# Shaping an antibody Fv against a Sphingomonadales monooxygenase

The target was an antibiotic biosynthesis monooxygenase from Sphingomonadales, possibly a single domain of it.

Target sequence: MSALLLITGTIQLPAEKLPEARAAMAEMIRASRAEPGCLHYSYAQDILVPDIIHVTEKWASADALAVHFASDHIVQWRRTWADLGISDRDLTLYEISSHRPT

Starting Fv, numbered sequentially along each chain: VH: QVHLVQSGSELKKPGASVKVSCKASGYTVYSYPTKWVRQAPGQGLEWMGWIFGLIGALAYAQGFTGRFVFSLDTSVDTAFLEISSLKTEDTGIYYCATRVVNDNVRSYYNNRRKIVWGRGTLVTVSS VL: QSVLTQPPSASGTPGQSVNISCSGSSSKYANLKIYWYQQLPGTAPKLLIYRNDKRPSGVPDRFSGSKSDTSASLAISGLRSEDEADYYCATEDGDIDGLLFGGGTKLTVL

Predicted starting complex, target first:
Amino acid sequence: MSALLLITGTIQLPAEKLPEARAAMAEMIRASRAEPGCLHYSYAQDILVPDIIHVTEKWASADALAVHFASDHIVQWRRTWADLGISDRDLTLYEISSHRPT
Amino acid sequence: QVHLVQSGSELKKPGASVKVSCKASGYTVYSYPTKWVRQAPGQGLEWMGWIFGLIGALAYAQGFTGRFVFSLDTSVDTAFLEISSLKTEDTGIYYCATRVVNDNVRSYYNNRRKIVWGRGTLVTVSS
Amino acid sequence: QSVLTQPPSASGTPGQSVNISCSGSSSKYANLKIYWYQQLPGTAPKLLIYRNDKRPSGVPDRFSGSKSDTSASLAISGLRSEDEADYYCATEDGDIDGLLFGGGTKLTVL
Repeated sequence: MSALLLITGTIQLPAEKLPEARAAMAEMIRASRAEPGCLHYSYAQDILVPDIIHVTEKWASADALAVHFASDHIVQWRRTWADLGISDRDLTLYEISSHRPT
Repeated sequence: QVHLVQSGSELKKPGASVKVSCKASGYTVYSYPTKWVRQAPGQGLEWMGWIFGLIGALAYAQGFTGRFVFSLDTSVDTAFLEISSLKTEDTGIYYCATRVVNDNVRSYYNNRRKIVWGRGTLVTVSS
Repeated sequence: QSVLTQPPSASGTPGQSVNISCSGSSSKYANLKIYWYQQLPGTAPKLLIYRNDKRPSGVPDRFSGSKSDTSASLAISGLRSEDEADYYCATEDGDIDGLLFGGGTKLTVL
């Protein structure tokens, strides 16, 4: 199956932990962007609610996303969550039926 | 509208196998993760793992990596838990669950995600 | 479960309030988000509180949650006989995208 996939949503990261978290977040983003099927990967802090981190990912196919979920860098990233206080993963996978510029 | 229908109680002897079914209604079992939870008699809830057909992935919690197998049959929208070489300590209620989301509501004011549980399947293992 | 500790039992009388605690180590627990589940005899768990203190639609406001760095509490005010159940605190486990449950608290309404 070769559907374009979007993942978007949020995780919570205590704002006071962001300086401590930056290196791990950057490595996760860098490694994910290097995956052949990764079309977009970003984390962004919410301006109004600084504990919220917005997550946006685009993947070329379900196979590409499956490789991502099996990757070493996702395992290493997830292992940092308890110490950094990351919680409340609220990500949704969308299968894109169409797209156009606005 | 999301509903999980689990198979009926099972009475088994040690060494046998059992296959618990969890039929999805209101969604496809391929598109959502199915989570499994065990509850032994008089004990708390114990996370077992999950299977997610869309991304071809599954995971087993520690202690469930051997005799426990998750599978899907998308033709009948059913998830399965198979337990082989049954032991008396496998006696318990086995729940399936899935996480659902309602994107038609504002996320700021509502819990748009929840876990929907099946009613559980009692598996009794005794000589 | 290794992370979350609950008292094995609690009791109260109709109309009163009861608190059920859930605690863990400060180095790990402070960063967790706590969920509370009610399990009536012979039924599946039902979510009462998510992310420490938030109620899903349909849960009465007599159920409330709170959390500090070392402890969480489920408060039930206006206690009713139908509140007699097992109550579990839980948290999401990022390593396996699952739930870790406390040992549960059996609430008796006398």

All structures and outcomes below are predictions from a structural model, plausible but not verified by measurement.

## 1. Edits in CDR-H3 and CDR-L1

The first candidate, VH D103→N + VH R112→Q + VL Y35→G, was predicted to bind far worse than the starting design, which remained the reference. VH D103 had hydrogen-bonded to target Y94, VH R112 had formed a salt bridge with target D90, and VL Y35 had hydrogen-bonded to target D88. The edits removed both charges and the whole tyrosine side chain. The model could not place the candidate reliably, so its contacts were unknown and no single edit could be blamed.

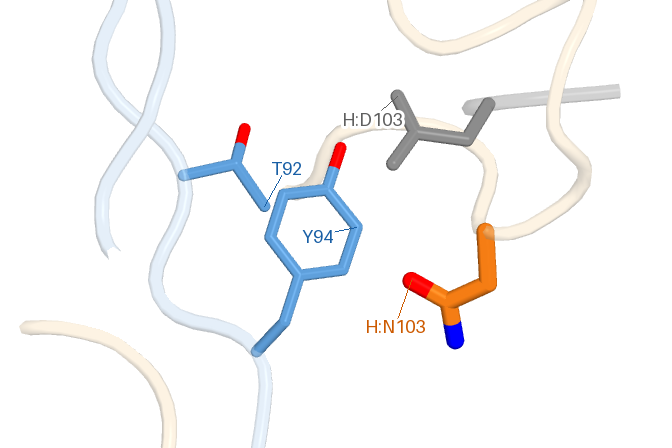
VH D103→N near target T92 and Y94, laid onto the earlier pose, with the old side chain gray, the new one orange and target residues blue. These views use one predicted model apiece and draw its polar contacts as dashes; the description keeps to bonds found in a majority of the models.

## 2. Edits in CDR-H2 and CDR-L3

With VH L54→A + VL D97→N, predicted affinity fell sharply, and the reference stood. VH L54 had rested against target L93, while VL D97 had paired with target R89. Alanine offers much less nonpolar surface than leucine, and asparagine keeps the shape of aspartate without its charge. Either loss could have mattered, but no dependable pose emerged to tell them apart.

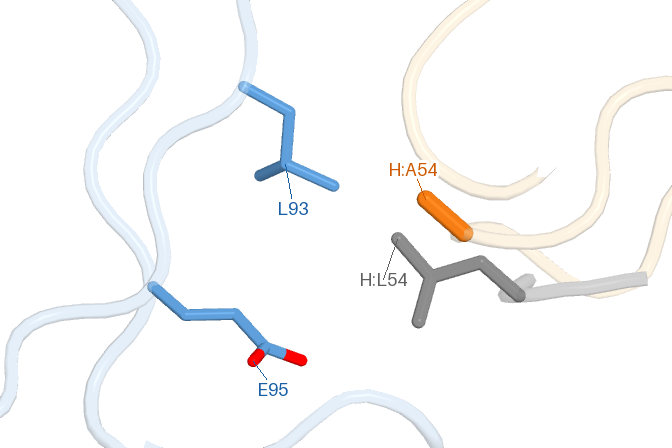
VH L54→A beside target L93 and E95.

## 3. Edits in CDR-H2 and CDR-L1

VH I55→Y + VL N31→L + VL K33→G was far inferior by the score and was discarded. VH I55 had lain against L65 and F69 on a target helix. VL N31 had hydrogen-bonded to the backbone of target A82, and VL K33 had engaged target Q12 and D88 through a hydrogen bond and a salt bridge, respectively. Neither leucine nor glycine can supply such side-chain bonds, and tyrosine may have been too bulky for the helix site. These remained inferences, as the binding geometry was uncertain.

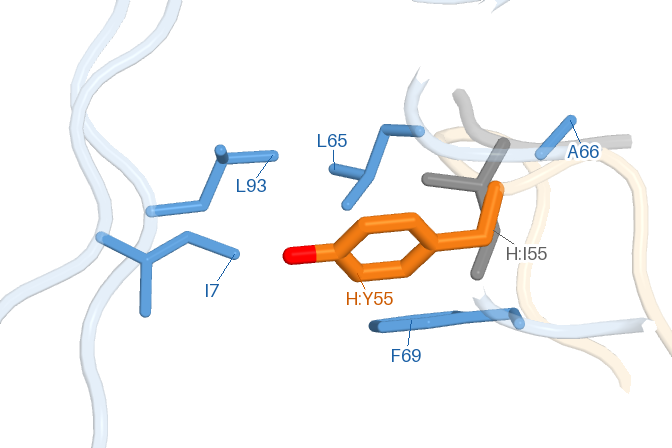
VH I55→Y, laid onto the earlier pose, near target L65, A66, F69 and L93.

## 4. Edits in CDR-H2 and CDR-L3

Predicted affinity rose with VH A57→V + VL G94→A, and this candidate became the reference. VH A57 had made no lasting contact, whereas valine just reached target F69. VL G94 had offered only a backbone hydrogen bond to target R78; alanine added a methyl group against R78 and W81. Elsewhere, VL K33 lost its close fit against target D88. Both edits put a little more nonpolar surface next to an aromatic ring, a plausible source of the gain, though their shares could not be separated.

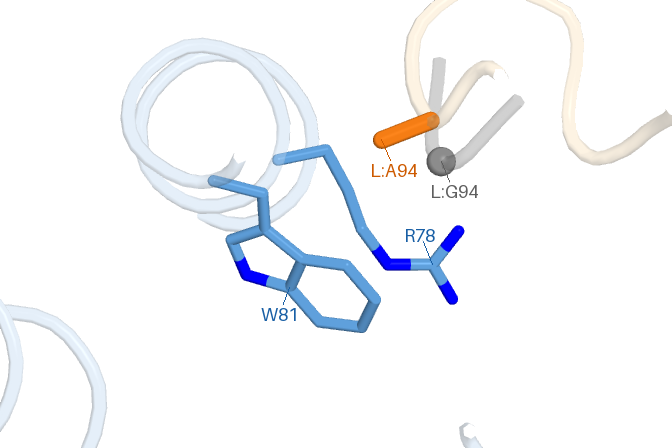
VL G94→A beside target R78 and W81.

## 5. An edit in CDR-H2

The single edit VH L54→F was predicted to bind better and was carried forward. Leucine had touched only target L93. Phenylalanine kept that contact and also reached target L5, A62 and E95, spanning strand and helix residues. The gain belonged to this edit alone, probably because the broad, flat ring covered a largely nonpolar patch that leucine had left partly open.

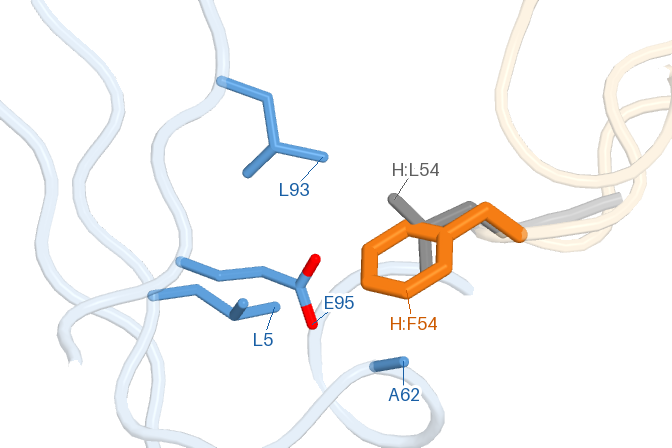
VH L54→F among target L5, A62, L93 and E95.

## 6. Edits in CDR-H2 and CDR-L1

For VH F54→W + VL K28→N, predicted affinity fell steeply, so neither edit was kept. Tryptophan still met target L5, A62 and L93, but no longer E95. VL K28 had formed a salt bridge with target D83 in the reference; asparagine gave that up and hydrogen-bonded to the backbone of target A82. The salt bridge from VL K33 to target D88 also disappeared. Weaker charge pairing, a poorer fit of the larger ring, or both could have been responsible.

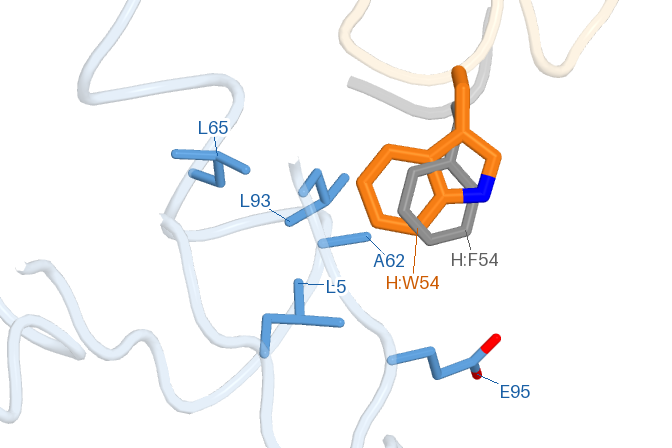
VH F54→W with target L5, A62, L65, L93 and E95.

## 7. Edits in CDR-H3

Candidate 7, VH V101→P + VH R112→G + VH R113→S, was inferior by the score and was set aside. Both arginines had formed salt bridges with target D90, and VH R113 had also bonded to the backbone of target L91. Afterwards, glycine made a backbone hydrogen bond to D90 and serine only grazed it. Proline lost valine's faint contact with target T92, and VH D103 came away from target Y94. Losing both positive charges may have loosened the loop's hold on this strand, although proline and glycine could also have altered its shape.

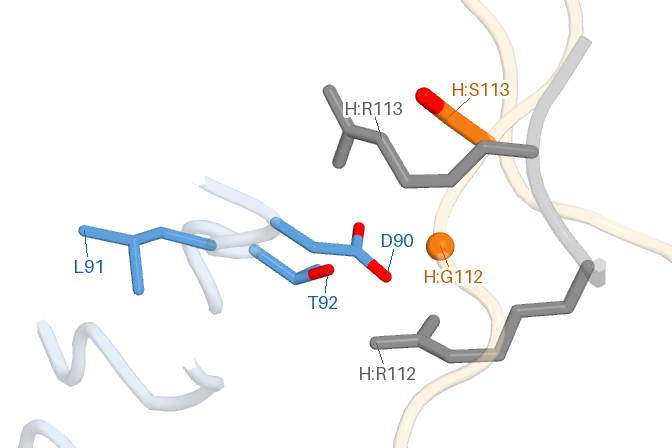
VH R113→S + VH R112→G near target D90, L91 and T92.

## 8. Edits in CDR-H2

The pair VH F54→V + VH I55→L was predicted to bind worse, leaving the reference unchanged. Valine merely brushed target A62, giving up the ring's contacts with L5, L93 and E95. Leucine at VH 55 kept target L65 but lost F69. Both replacements were hydrophobic, which suggested that this surface also demanded the appropriate reach and branching.

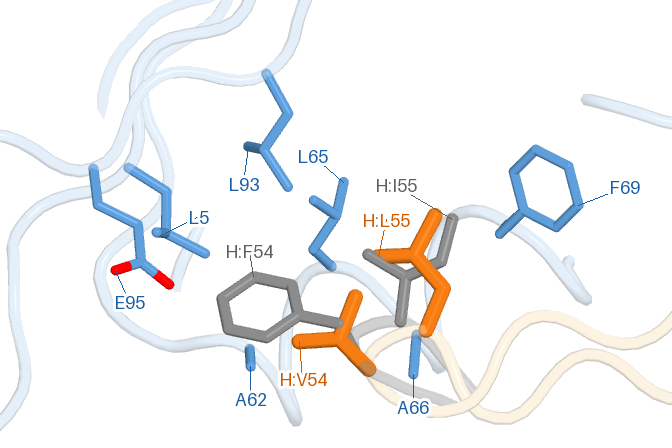
VH I55→L + VH F54→V near target L5, A62, L65, F69, L93 and E95.

## 9. Edits in CDR-H2 and CDR-L3

VH F54→Y + VL A94→E lowered predicted affinity and was not retained. Tyrosine gained a hydrogen bond to target E95 but lost contact with A62. Glutamate lay against target W81 and R89, without alanine's contact and backbone hydrogen bond to R78. Elsewhere, VH R112 gained a hydrogen bond to target T92, while VL K33 lost its bonds to target S87 and D88. The new hydrogen bonds apparently did not repay these losses; a polar group must give up water to enter an interface, so its net benefit can be small.

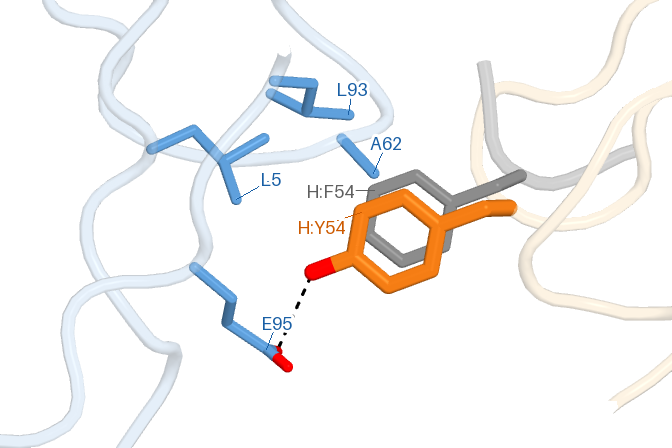
VH F54→Y among target L5, A62, L93 and E95.

## 10. Edits in CDR-H3 and CDR-L2

The candidate carrying VH R113→N + VL R51→D was predicted to bind worse and was dropped. VL R51 had lain against target D88, so aspartate put one negative charge close to another, a likely penalty. Asparagine at VH 113 hydrogen-bonded to target D90 in place of arginine's salt bridge. VH R112 also lost its bridge to D90, and VH D103 left target Y94. New contacts from VH Y109 to target D46, V49 and I52 did not compensate.

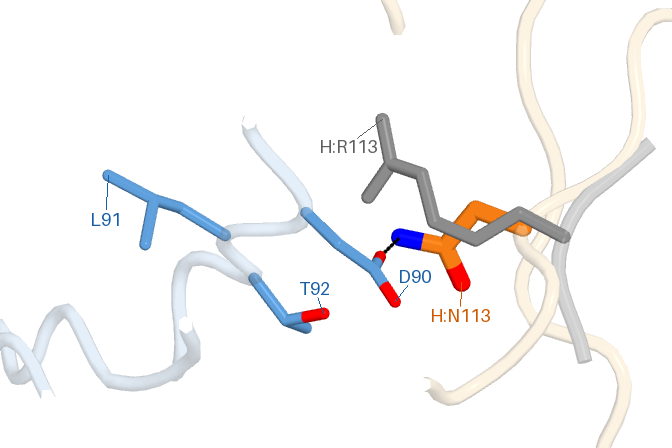
VH R113→N near target D90, L91 and T92.

## 11. An edit in CDR-H2

On its own, VH I55→F was inferior by the score, and isoleucine stayed. Phenylalanine touched the same target residues, L65 and F69, and VH R112 gained a hydrogen bond to target T92. Neighbouring VH V57, however, lost contact with F69. The contacts explained the decline only in part, but the ring may have crowded a site better suited to a compact, branched side chain.

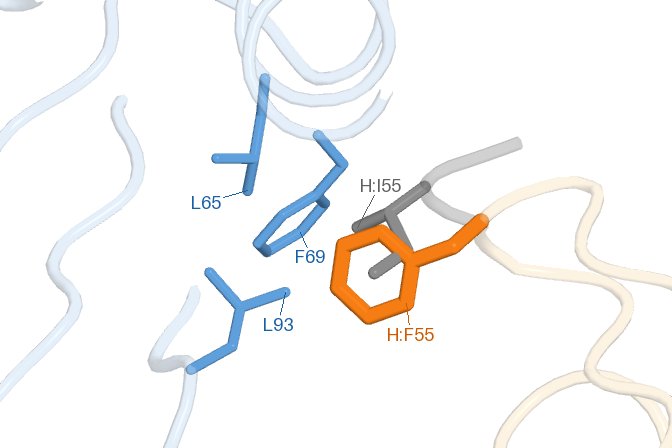
VH I55→F beside target L65, F69 and L93.

## 12. Edits in CDR-H2 and CDR-H3

Predicted affinity fell a long way with VH I55→E + VH R113→K, and the reference was kept. No trustworthy pose was obtained. Glutamate introduced a charge where isoleucine had met the nonpolar target residues L65 and F69. Lysine preserved the positive charge that had paired with target D90, though with less hydrogen-bonding capacity. The glutamate seemed the likelier cause on chemical grounds, but it was not tested alone.

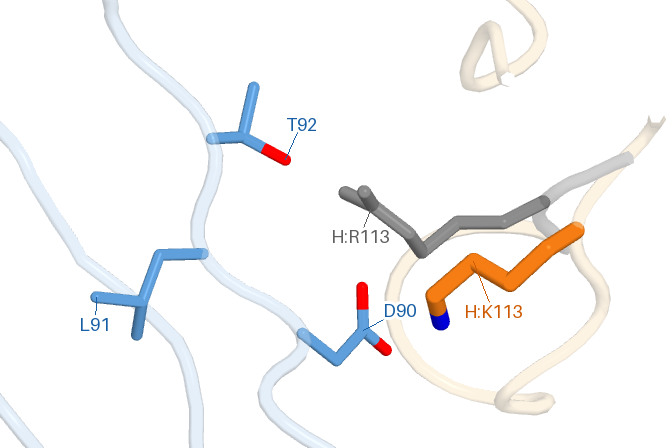
VH R113→K, laid onto the earlier pose, near target D90, L91 and T92.

## 13. Edits in CDR-H3 and CDR-L3

VH Y109→S + VL D95→L was superior by the score and became the reference. VH 109 made no stable contact before or after. VL D95 had only skimmed target R78 and R79, whereas leucine settled against both and against V75. Arginine has a hydrocarbon stem, so a nonpolar partner can suit it despite its charge. VH R112 gained a hydrogen bond to target T92, while CDR-L1 gave up contacts with target A82, G85 and S87. The new contacts pointed to leucine as the probable contributor.

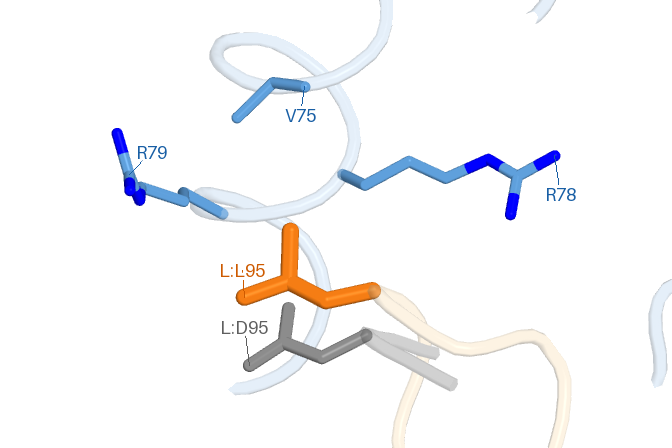
VL D95→L beside target V75, R78 and R79.

## 14. Edits in CDR-H3

Predicted affinity was essentially unchanged by VH D103→L + VH R112→T, so the reference stayed. Leucine replaced a hydrogen bond to target Y94 with nonpolar contact. Threonine made no lasting contact, forfeiting arginine's bonds to target D90 and T92. Elsewhere, VH F52 reached target L93, VH V57 reached A66 and VL K28 regained A82, while VH Y108 left target I52. Gains and losses seemed to balance, suggesting that neither original side chain was indispensable in this setting.

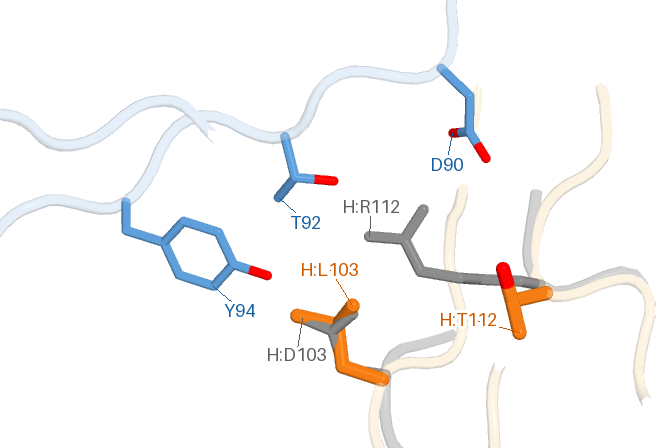
VH D103→L + VH R112→T near target D90, T92 and Y94.

## 15. Edits in CDR-H3 and CDR-L3

VH V105→N + VH R113→S + VL E92→L was predicted to bind better and took over as the reference. VL E92 had hydrogen-bonded to the backbone of target D88, but had also held its negative charge near that aspartate. Leucine removed the like-charge pairing and lay against target W81. VL Y35 drew closer to D88 and bonded to its backbone, and VL N31 gained a hydrogen bond to target K17.

Serine at VH 113 traded arginine's salt bridge for a hydrogen bond to target D90, and VH 105 remained out of contact. VL L95 lost target R78 and R79, and VH D103 lost its bond to target Y94. Relief of repulsion was a plausible, unisolated cause of the gain. Unlike in candidate 7, the serine here was accompanied by an intact VH R112.

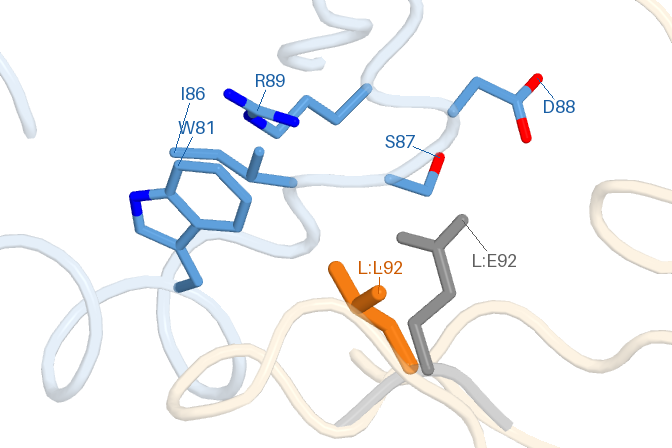
VL E92→L near target W81, S87, D88 and R89.

## 16. An edit in CDR-H3

The reversal VH S109→Y was about level with the reference by the score and was not adopted. Serine had made no stable contact, whereas tyrosine hydrogen-bonded to target D46 and lay against D46, V49 and I52. The contacts did not explain why this brought no benefit. The result did support the inference that VL D95→L had driven the gain in candidate 13.

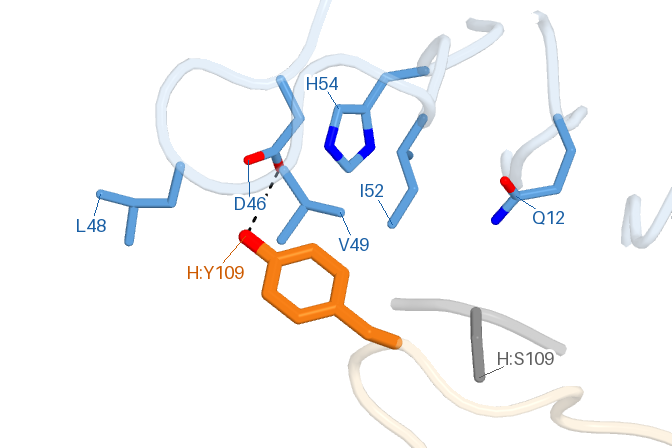
VH S109→Y near target D46, V49, I52 and H54.

## What the predictions favored

Candidate 15 was the best overall, with a confidently modelled interface and far better predicted binding than the start. It carried VH L54→F + VH A57→V + VH V105→N + VH Y109→S + VH R113→S + VL E92→L + VL G94→A + VL D95→L.

Final sequence: VH: QVHLVQSGSELKKPGASVKVSCKASGYTVYSYPTKWVRQAPGQGLEWMGWIFGFIGVLAYAQGFTGRFVFSLDTSVDTAFLEISSLKTEDTGIYYCATRVVNDNNRSYSNNRSKIVWGRGTLVTVSS VL: QSVLTQPPSASGTPGQSVNISCSGSSSKYANLKIYWYQQLPGTAPKLLIYRNDKRPSGVPDRFSGSKSDTSASLAISGLRSEDEADYYCATLDALIDGLLFGGGTKLTVL

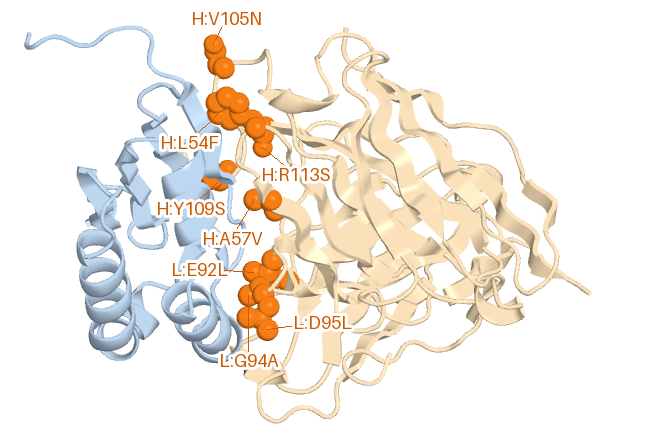
The final complex, with the target pale blue, the binder pale orange and side chains that differ from the start as orange spheres.

The predictions favored closely fitted nonpolar side chains in two regions. In CDR-H2, phenylalanine at VH 54 covered target L5, L93 and E95, isoleucine at VH 55 met L65 and F69, and valine at VH 57 added to the contact with F69. In CDR-L3, leucine at VL 92, alanine at VL 94 and leucine at VL 95 together covered target V75, R78 and W81. Only the preferences at VH 54 and VH 55 rested on single edits.

Between these regions, the modelled interface relied on polar partners for target D88, R89 and D90. VL Y35 and VL R51 engaged D88, VL D97 paired with R89, and VH S113 and the backbone of VH R112 hydrogen-bonded to D90, where a salt bridge was not required.

The predictions argued against acidic side chains near target D88, a ring or a charge at VH 55, and departures from phenylalanine at VH 54, although most of these were tested alongside other edits. Extra contact around target D46, V49 and I52 brought no predicted gain.